Client: My target is a YceI-like lipid/polyisoprenoid-binding protein from a Gemmatimonadota bacterium: MSQLTVLRTPLLAALAGLLLPGVATRSGNAPEPSRLVFRTEFAGVDKAGDCLWSGRVDGDGGAVVTLALRQVEDPAQAANPVWHVRAHWSLTAPRPGRSFSADLEGMVDWKAGVGRLSGVITSGWMRGGWVQQDARLVSGDVRGTLQITPALASR

The starting design is a 71-residue minibinder: MDEDVRFLILKLGDGFYILKYYPNGTFATGYTDDPAKVERIKAKFPNVEVREVTEEEYVEIVKESFERATA

Structure prediction before any mutation:
Amino acid sequence: MSQLTVLRTPLLAALAGLLLPGVATRSGNAPEPSRLVFRTEFAGVDKAGDCLWSGRVDGDGGAVVTLALRQVEDPAQAANPVWHVRAHWSLTAPRPGRSFSADLEGMVDWKAGVGRLSGVITSGWMRGGWVQQDARLVSGDVRGTLQITPALASR
Amino acid sequence: MDEDVRFLILKLGDGFYILKYYPNGTFATGYTDDPAKVERIKAKFPNVEVREVTEEEYVEIVKESFERATA
């Protein structure tokens, strides 16, 4: 009486149901690239010496953006106005599932008033996704866009 | 070149916040809690000011530095 046939028939129907969530939601739930437009103002410096900006995302007045940024070069050795920077981006959204943090690195040219940073979302919404920040620097404030590319879902 | 830059080193609490200003109005910034690094900067560069500041003064100086750099 080692008929596994009896057990497999009902379980196969249940395992065929394994595809129900994937089939029903695959196109509607696929992560898609996102673009955020942000405006931040200088908000001070922290105890580690990071420079801080705080502000908002256009079209989402409830979300709060914080950007903490440091120059990685030793000032005694830095030769020009272009900073190599590390930054921490944080977005706190009214909806808990839309909040996220990212670690960024890149270049800021204060004289030209532009910056380009990129990195990875380390926590929250879209964790593991790639981000690129393109910034304009205006009278000490930082404005621009954050382009978010989802991680490969099938990995 | 060393003569063309100005350091403003802000002593606040247990640490030193380093601002290095270039002739073109931009700057570099850093932090150290090591007084020996401050002395090395003073030994190498002729234009170094060390200033004890409050937190409010420090924040305002940094804000002004960014405003100047992007003007």

How does it sit?

Consultant: The binder's third strand makes backbone hydrogen bonds to target Gln71 and Trp83, and its sheet meets the target's Pro75 loop. Its second helix covers a hydrophobic patch including target Phe42, Val45 and Trp110. All structures and binding outcomes here are computational estimates, with nothing measured.

Client: What does the first trial, p.Thr29Asp/p.Tyr31Leu/p.Phe66Ile, do to the binder?

Consultant: It scores below the parent, meaning the best design so far. Binder Phe66 normally nestles among target Phe42, Cys51, Trp53, Trp83 and Trp110. Isoleucine may underfill that site, but three edits and no reliable pose leave the cause open.

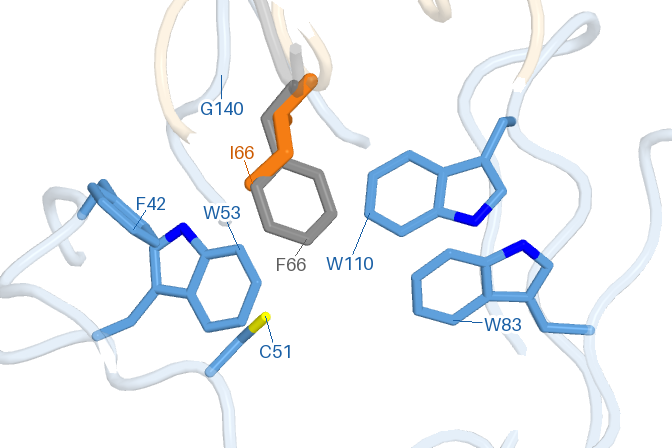
The p.Phe66Ile edit near target Trp53, Trp83 and Trp110, with the old side chain gray, the new orange and target residues blue. The close-ups each come from a single predicted structure, whose polar contacts are dashed; the text goes by what most predictions agree on, which may be fewer bonds.

Client: What about p.Asn24Leu?

Consultant: Predicted affinity decreases. This binder loop asparagine only grazes target Pro81 and Lys111, and the variant cannot be placed confidently, so contacts offer no explanation.

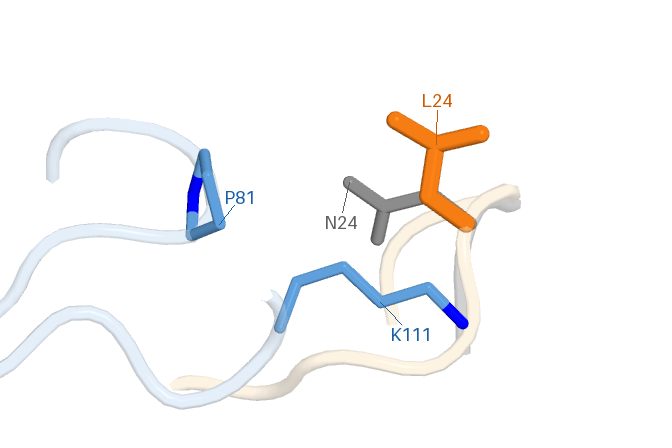
The p.Asn24Leu edit beside target Pro81 and Lys111.

Client: And p.Gly30Glu/p.Tyr31Arg/p.Val62Ala?

Consultant: That scores far below the parent, without a dependable pose. Glutamate might crowd target Pro75, while alanine could lose valine's packing against target Phe42 and Val45.

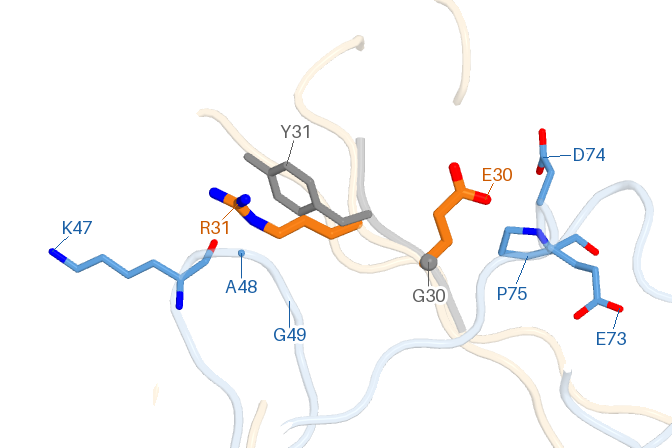
The p.Gly30Glu/p.Tyr31Arg edits, overlaid on the parent's pose, near target Ala48 and Pro75.

Client: How does p.Val62Ala/p.Lys63Glu fare?

Consultant: It is predicted to be severely damaging. Both original helix residues rest on target Phe42. The variant's placement is uncertain, and although shrinking binder Val62 is again a suspect, no trial isolates it.

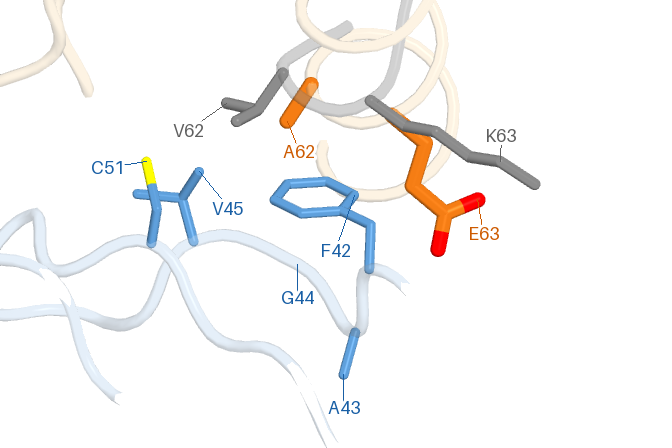
The p.Val62Ala/p.Lys63Glu edits near target Phe42 and Val45.

Client: What happens with p.Glu67Gln?

Consultant: Predicted affinity falls, and no clear pose emerges. Binder Glu67 lies against target Ser139. Glutamine is similar in size but neutral, so charge might matter in this parent, though no salt bridge supports that idea.

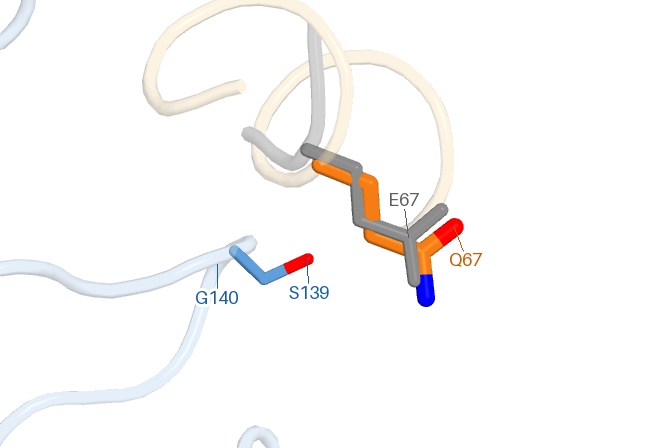
The p.Glu67Gln edit beside target Ser139 and Gly140.

Client: And p.Lys37Leu/p.Glu67Asp/p.Thr70Val?

Consultant: Predicted affinity decreases sharply. There is no trustworthy pose, but leucine cannot keep binder Lys37's salt bridge to target Asp74. Valine also lacks the hydroxyl that binder Thr70 probably uses to bond to the backbone of target Ser139 and Gly140.

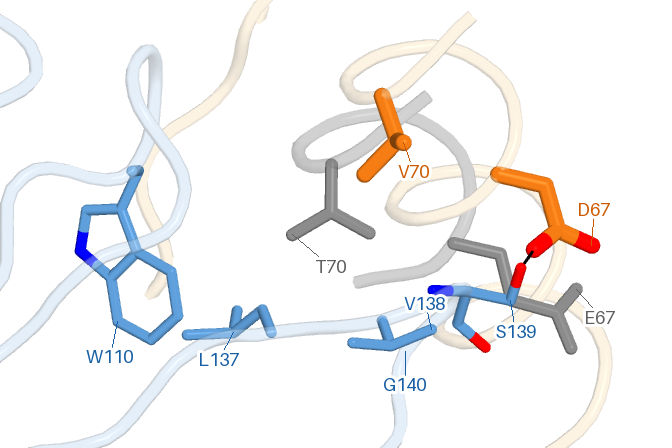
The p.Glu67Asp/p.Thr70Val edits near target Trp110, Leu137 and Ser139.

Client: What of p.Lys37Glu/p.Lys63Arg/p.Phe66Tyr?

Consultant: It scores far below the parent, its placement unresolved. Glutamate could repel target Asp74, and tyrosine's hydroxyl may fit the aromatic patch poorly.

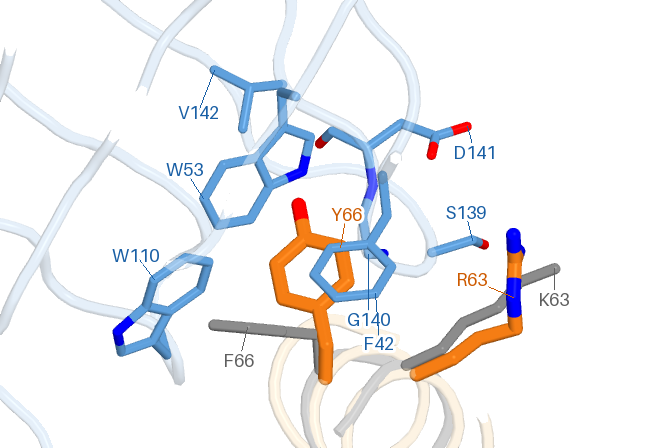
The p.Lys63Arg/p.Phe66Tyr edits, overlaid on the parent's pose, near target Phe42, Trp53 and Trp110.

Client: How about p.Lys37Leu/p.Glu67Val?

Consultant: The pair is predicted to be very damaging and yields no convincing pose. Losing the bridge to target Asp74 may contribute, as may putting a beta-branched valine in a helix. The starting design remains the parent.

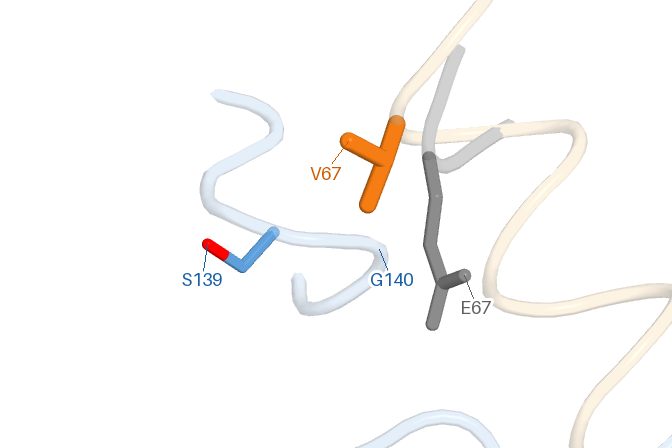
The p.Glu67Val edit beside target Ser139 and Gly140.

Client: What does p.Tyr17Asn do?

Consultant: Predicted affinity increases, making this the parent. On the binder's second strand, tyrosine hydrogen-bonds to the backbone of target Lys47 and leans on target Gly49. Asparagine merely brushes both, so the contacts do not explain the gain.

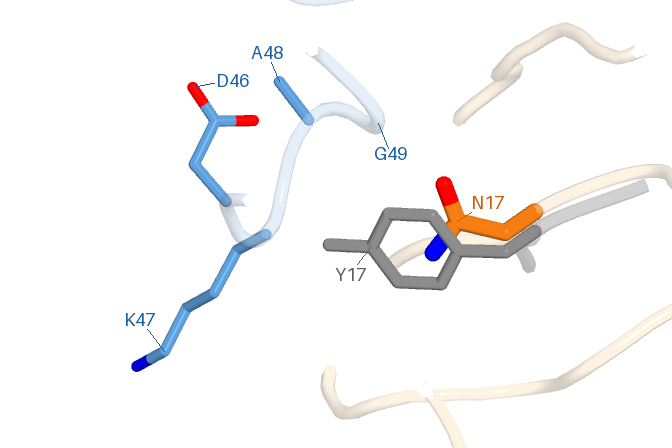
The p.Tyr17Asn edit near target Lys47 and Gly49.

Client: And p.Ala28Asp/p.Tyr31Arg?

Consultant: This scores above the parent, and both third-strand edits carry forward. Binder Asp28 keeps alanine's contact with target Pro75, reaches target Ala78 and hydrogen-bonds to target Gln71, whose amide suits a carboxylate partner. Binder Arg31 only skims target Ala48, where tyrosine packs, and binder Phe7 loses contact with target Ala76. The new bond plausibly helps, but neither edit is isolated.

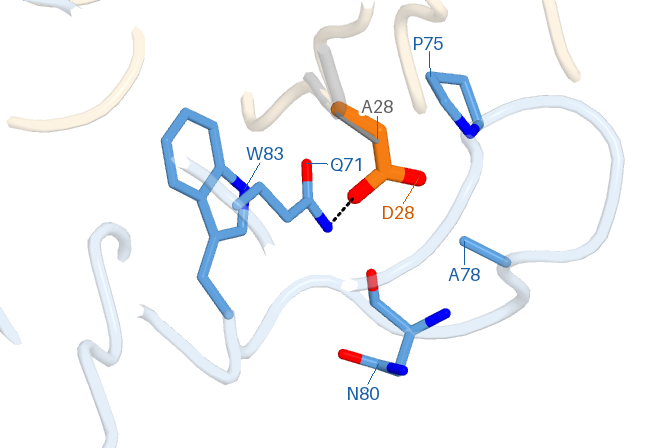
The p.Ala28Asp edit near target Gln71, Pro75 and Ala78.

Client: What about the reversal, p.Asn17Tyr?

Consultant: It scores level with the parent, so binder Asn17 stays. Asparagine has no steady contact here, while tyrosine regains its bond to target Lys47 and its packing on target Gly49. Those contacts apparently add little in this setting.

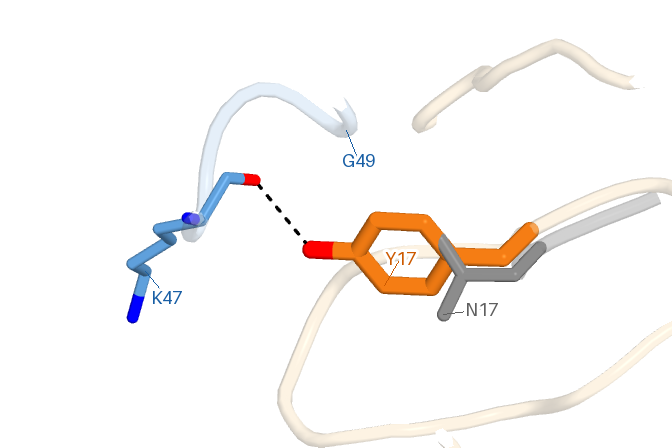
The p.Asn17Tyr edit beside target Lys47 and Gly49.

Client: How does p.Phe27Gln fare?

Consultant: Predicted affinity drops steeply. This third-strand position keeps its backbone hydrogen bond to target Trp83 but stops packing against it, and a new contact between binder Thr26 and target Trp110 does not compensate. Since this is a single edit, it suggests that covering the tryptophan with a hydrophobic ring matters greatly.

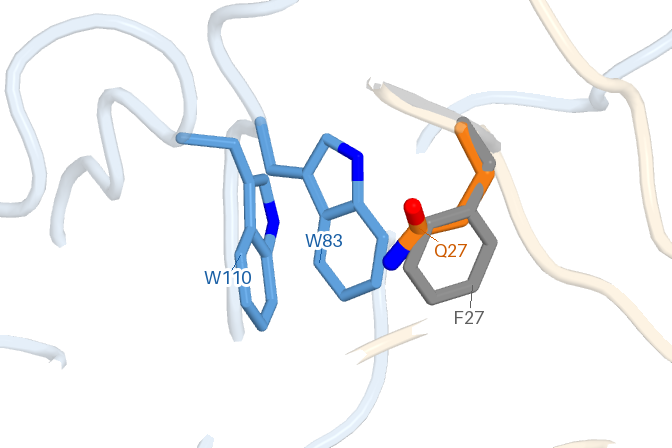
The p.Phe27Gln edit near target Trp83 and Trp110.

Client: And p.Lys63Trp/p.Glu67Leu?

Consultant: The pair is predicted to be tolerated, and the parent stays. Tryptophan retains contact with target Phe42 and adds target Gly140, while leucine still meets target Ser139. Neither original charge seems essential in this combination, and extra bulk brings no evident benefit.

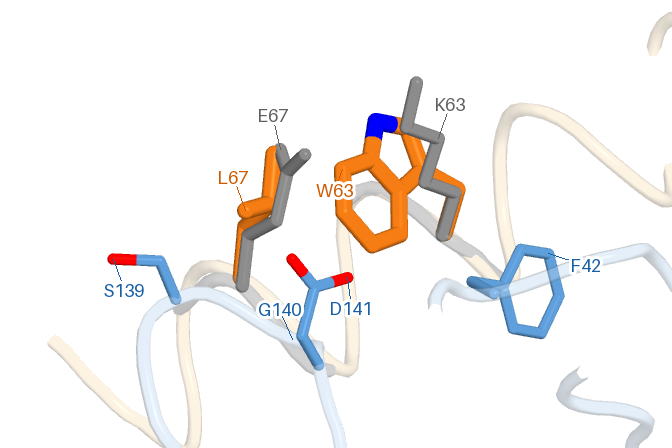
The p.Lys63Trp/p.Glu67Leu edits near target Phe42, Ser139 and Gly140.

Client: What happens with p.Asp4Asn/p.Thr29Phe/p.Tyr58Leu?

Consultant: Together they are predicted to be advantageous, and all enter the parent. Binder Phe29 preserves threonine's backbone bond to target Gln71 and contact with target Trp83, while extending to the hydrophobic target residues Val45 and Cys51. Binder Leu58 largely gives up tyrosine's contact with that valine, and binder position 4 has no steady contact either way. Binder Arg31 now bonds to the backbone of target Lys47 and packs there and on target Gly49. The credit cannot be divided.

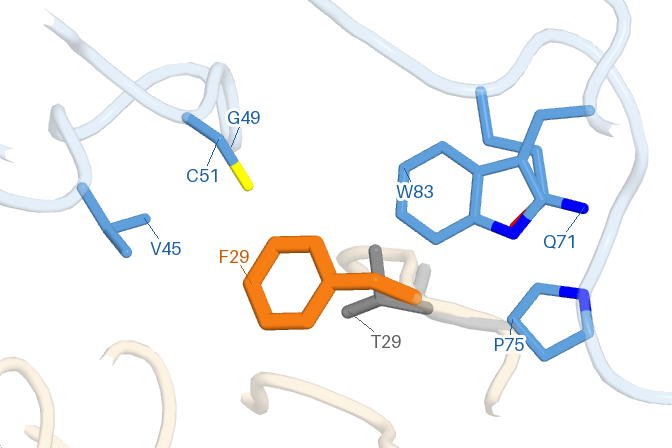
The p.Thr29Phe edit near target Val45, Cys51 and Trp83.

Client: What of p.Phe29Gln?

Consultant: Predicted affinity is essentially unchanged, so binder Phe29 remains. Glutamine still engages target Gln71 and Trp83, but trades packing on target Val45 and Cys51 for a hydrogen bond to the backbone of target Gly49. Binder Arg31 also gains contact with target Ala48. A polar bond may thus stand in for the ring's packing.

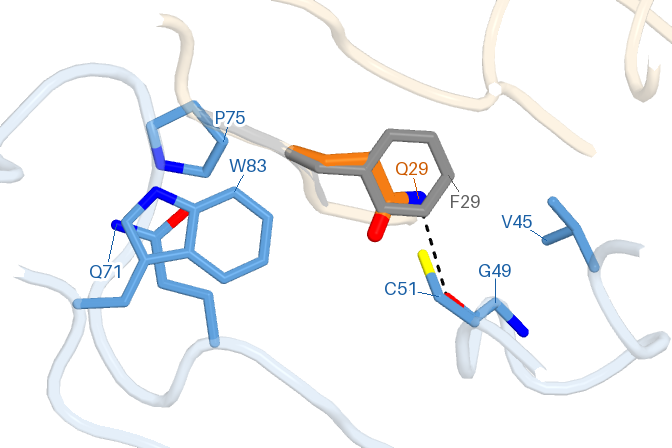
The p.Phe29Gln edit near target Val45, Gly49 and Cys51.

Client: How about p.Phe7Leu/p.Asn24Tyr/p.Asp28Trp?

Consultant: That scores far below the parent. Binder Trp28 loses the hydrogen bond to target Gln71 and leaves target Pro75 and Ala78 for Gly49 and Cys51. Binder Leu7 lacks phenylalanine's contact with target Ala76, and binder Tyr24 swaps a backbone bond to target Lys111 for packing. Binder Lys20 also stops packing on target Pro75, and binder Thr70 loses its hydrogen bonds, suggesting the whole binder shifts.

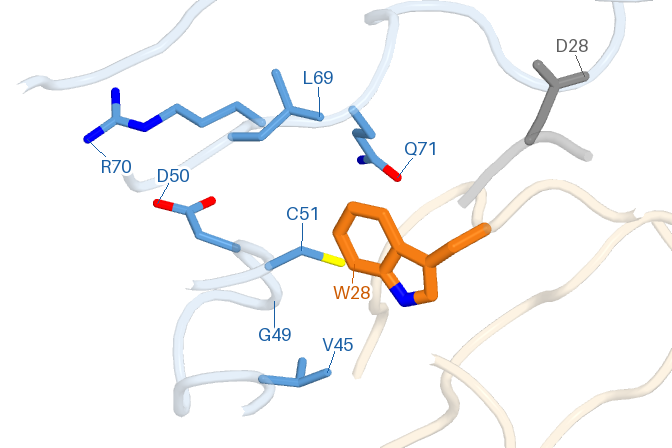
The p.Asp28Trp edit near target Gly49, Cys51 and Gln71, with the parent overlaid on the new pose.

Client: And p.Phe45Met/p.Lys63Ala?

Consultant: These are predicted to be tolerated, but are not carried forward. Binder loop position 45 loses only a glancing contact with target Ala76. Binder Ala63 still reaches target Phe42, so a long side chain seems unnecessary there.

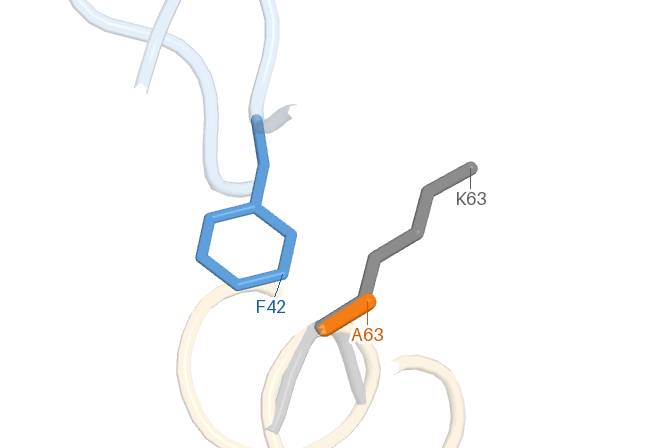
The p.Lys63Ala edit beside target Phe42.

Client: What does p.Ile18Met/p.Asp28Tyr/p.Thr70Leu do?

Consultant: Predicted affinity decreases greatly. Binder Met18 loses isoleucine's contact with target Pro75, and binder Tyr28 hydrogen-bonds to the backbone of target Glu73 instead of to target Gln71. Binder Leu70 touches target Leu137 and Val138, but gives up target Trp110 and the bonds to target Ser139 and Gly140. Any of these losses could contribute.

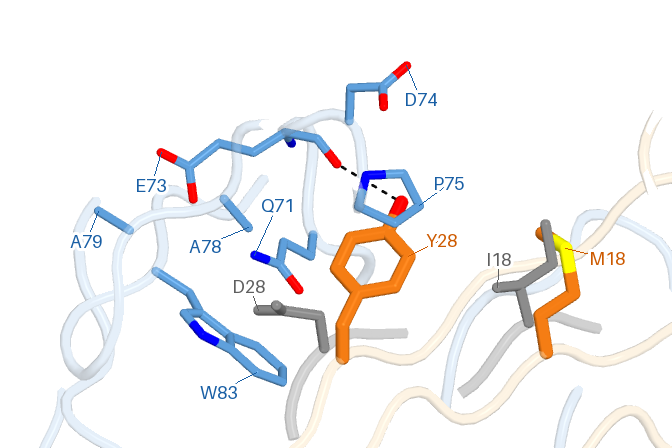
The p.Ile18Met/p.Asp28Tyr edits near target Gln71, Glu73 and Pro75.

Client: Which design comes out best overall?

Consultant: The one carrying p.Asp4Asn/p.Tyr17Asn/p.Ala28Asp/p.Thr29Phe/p.Tyr31Arg/p.Tyr58Leu, which scores far above the start and has a confidently predicted interface: MDENVRFLILKLGDGFNILKYYPNGTFDFGRTDDPAKVERIKAKFPNVEVREVTEEELVEIVKESFERATA

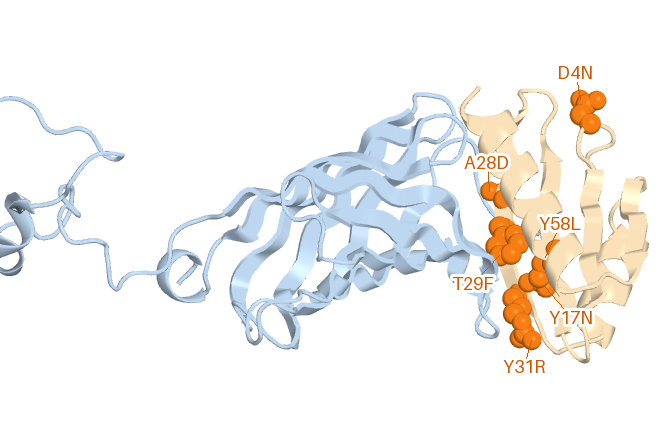
The final complex, with the target pale blue, the binder pale orange and side chains differing from the start as orange spheres.

Client: So what does this target want from a binder?

Consultant: The predictions favor a strand bonded through its backbone to target Gln71 and Trp83. Along it, binder Phe27 covers that tryptophan, the clearest side-chain requirement. A compact aspartate at binder position 28 bonds to target Gln71, and position 29 takes phenylalanine or glutamine.

The favored helix keeps binder Val62 and Phe66 on the hydrophobic patch and the small, polar Thr70 against the target's Ser139 loop. Elsewhere, binder Ile18 meets target Pro75, and binder Lys37 pairs with target Asp74. Support for these comes from combined edits, so it is less certain. Binder position 63 accepts large or small side chains in the improved parents.

The predictions argue against glutamine at binder position 27 and, more tentatively, against bulky aromatics at 28, shrinking 62, or removing the positive charge at 37 or the hydroxyl at 70.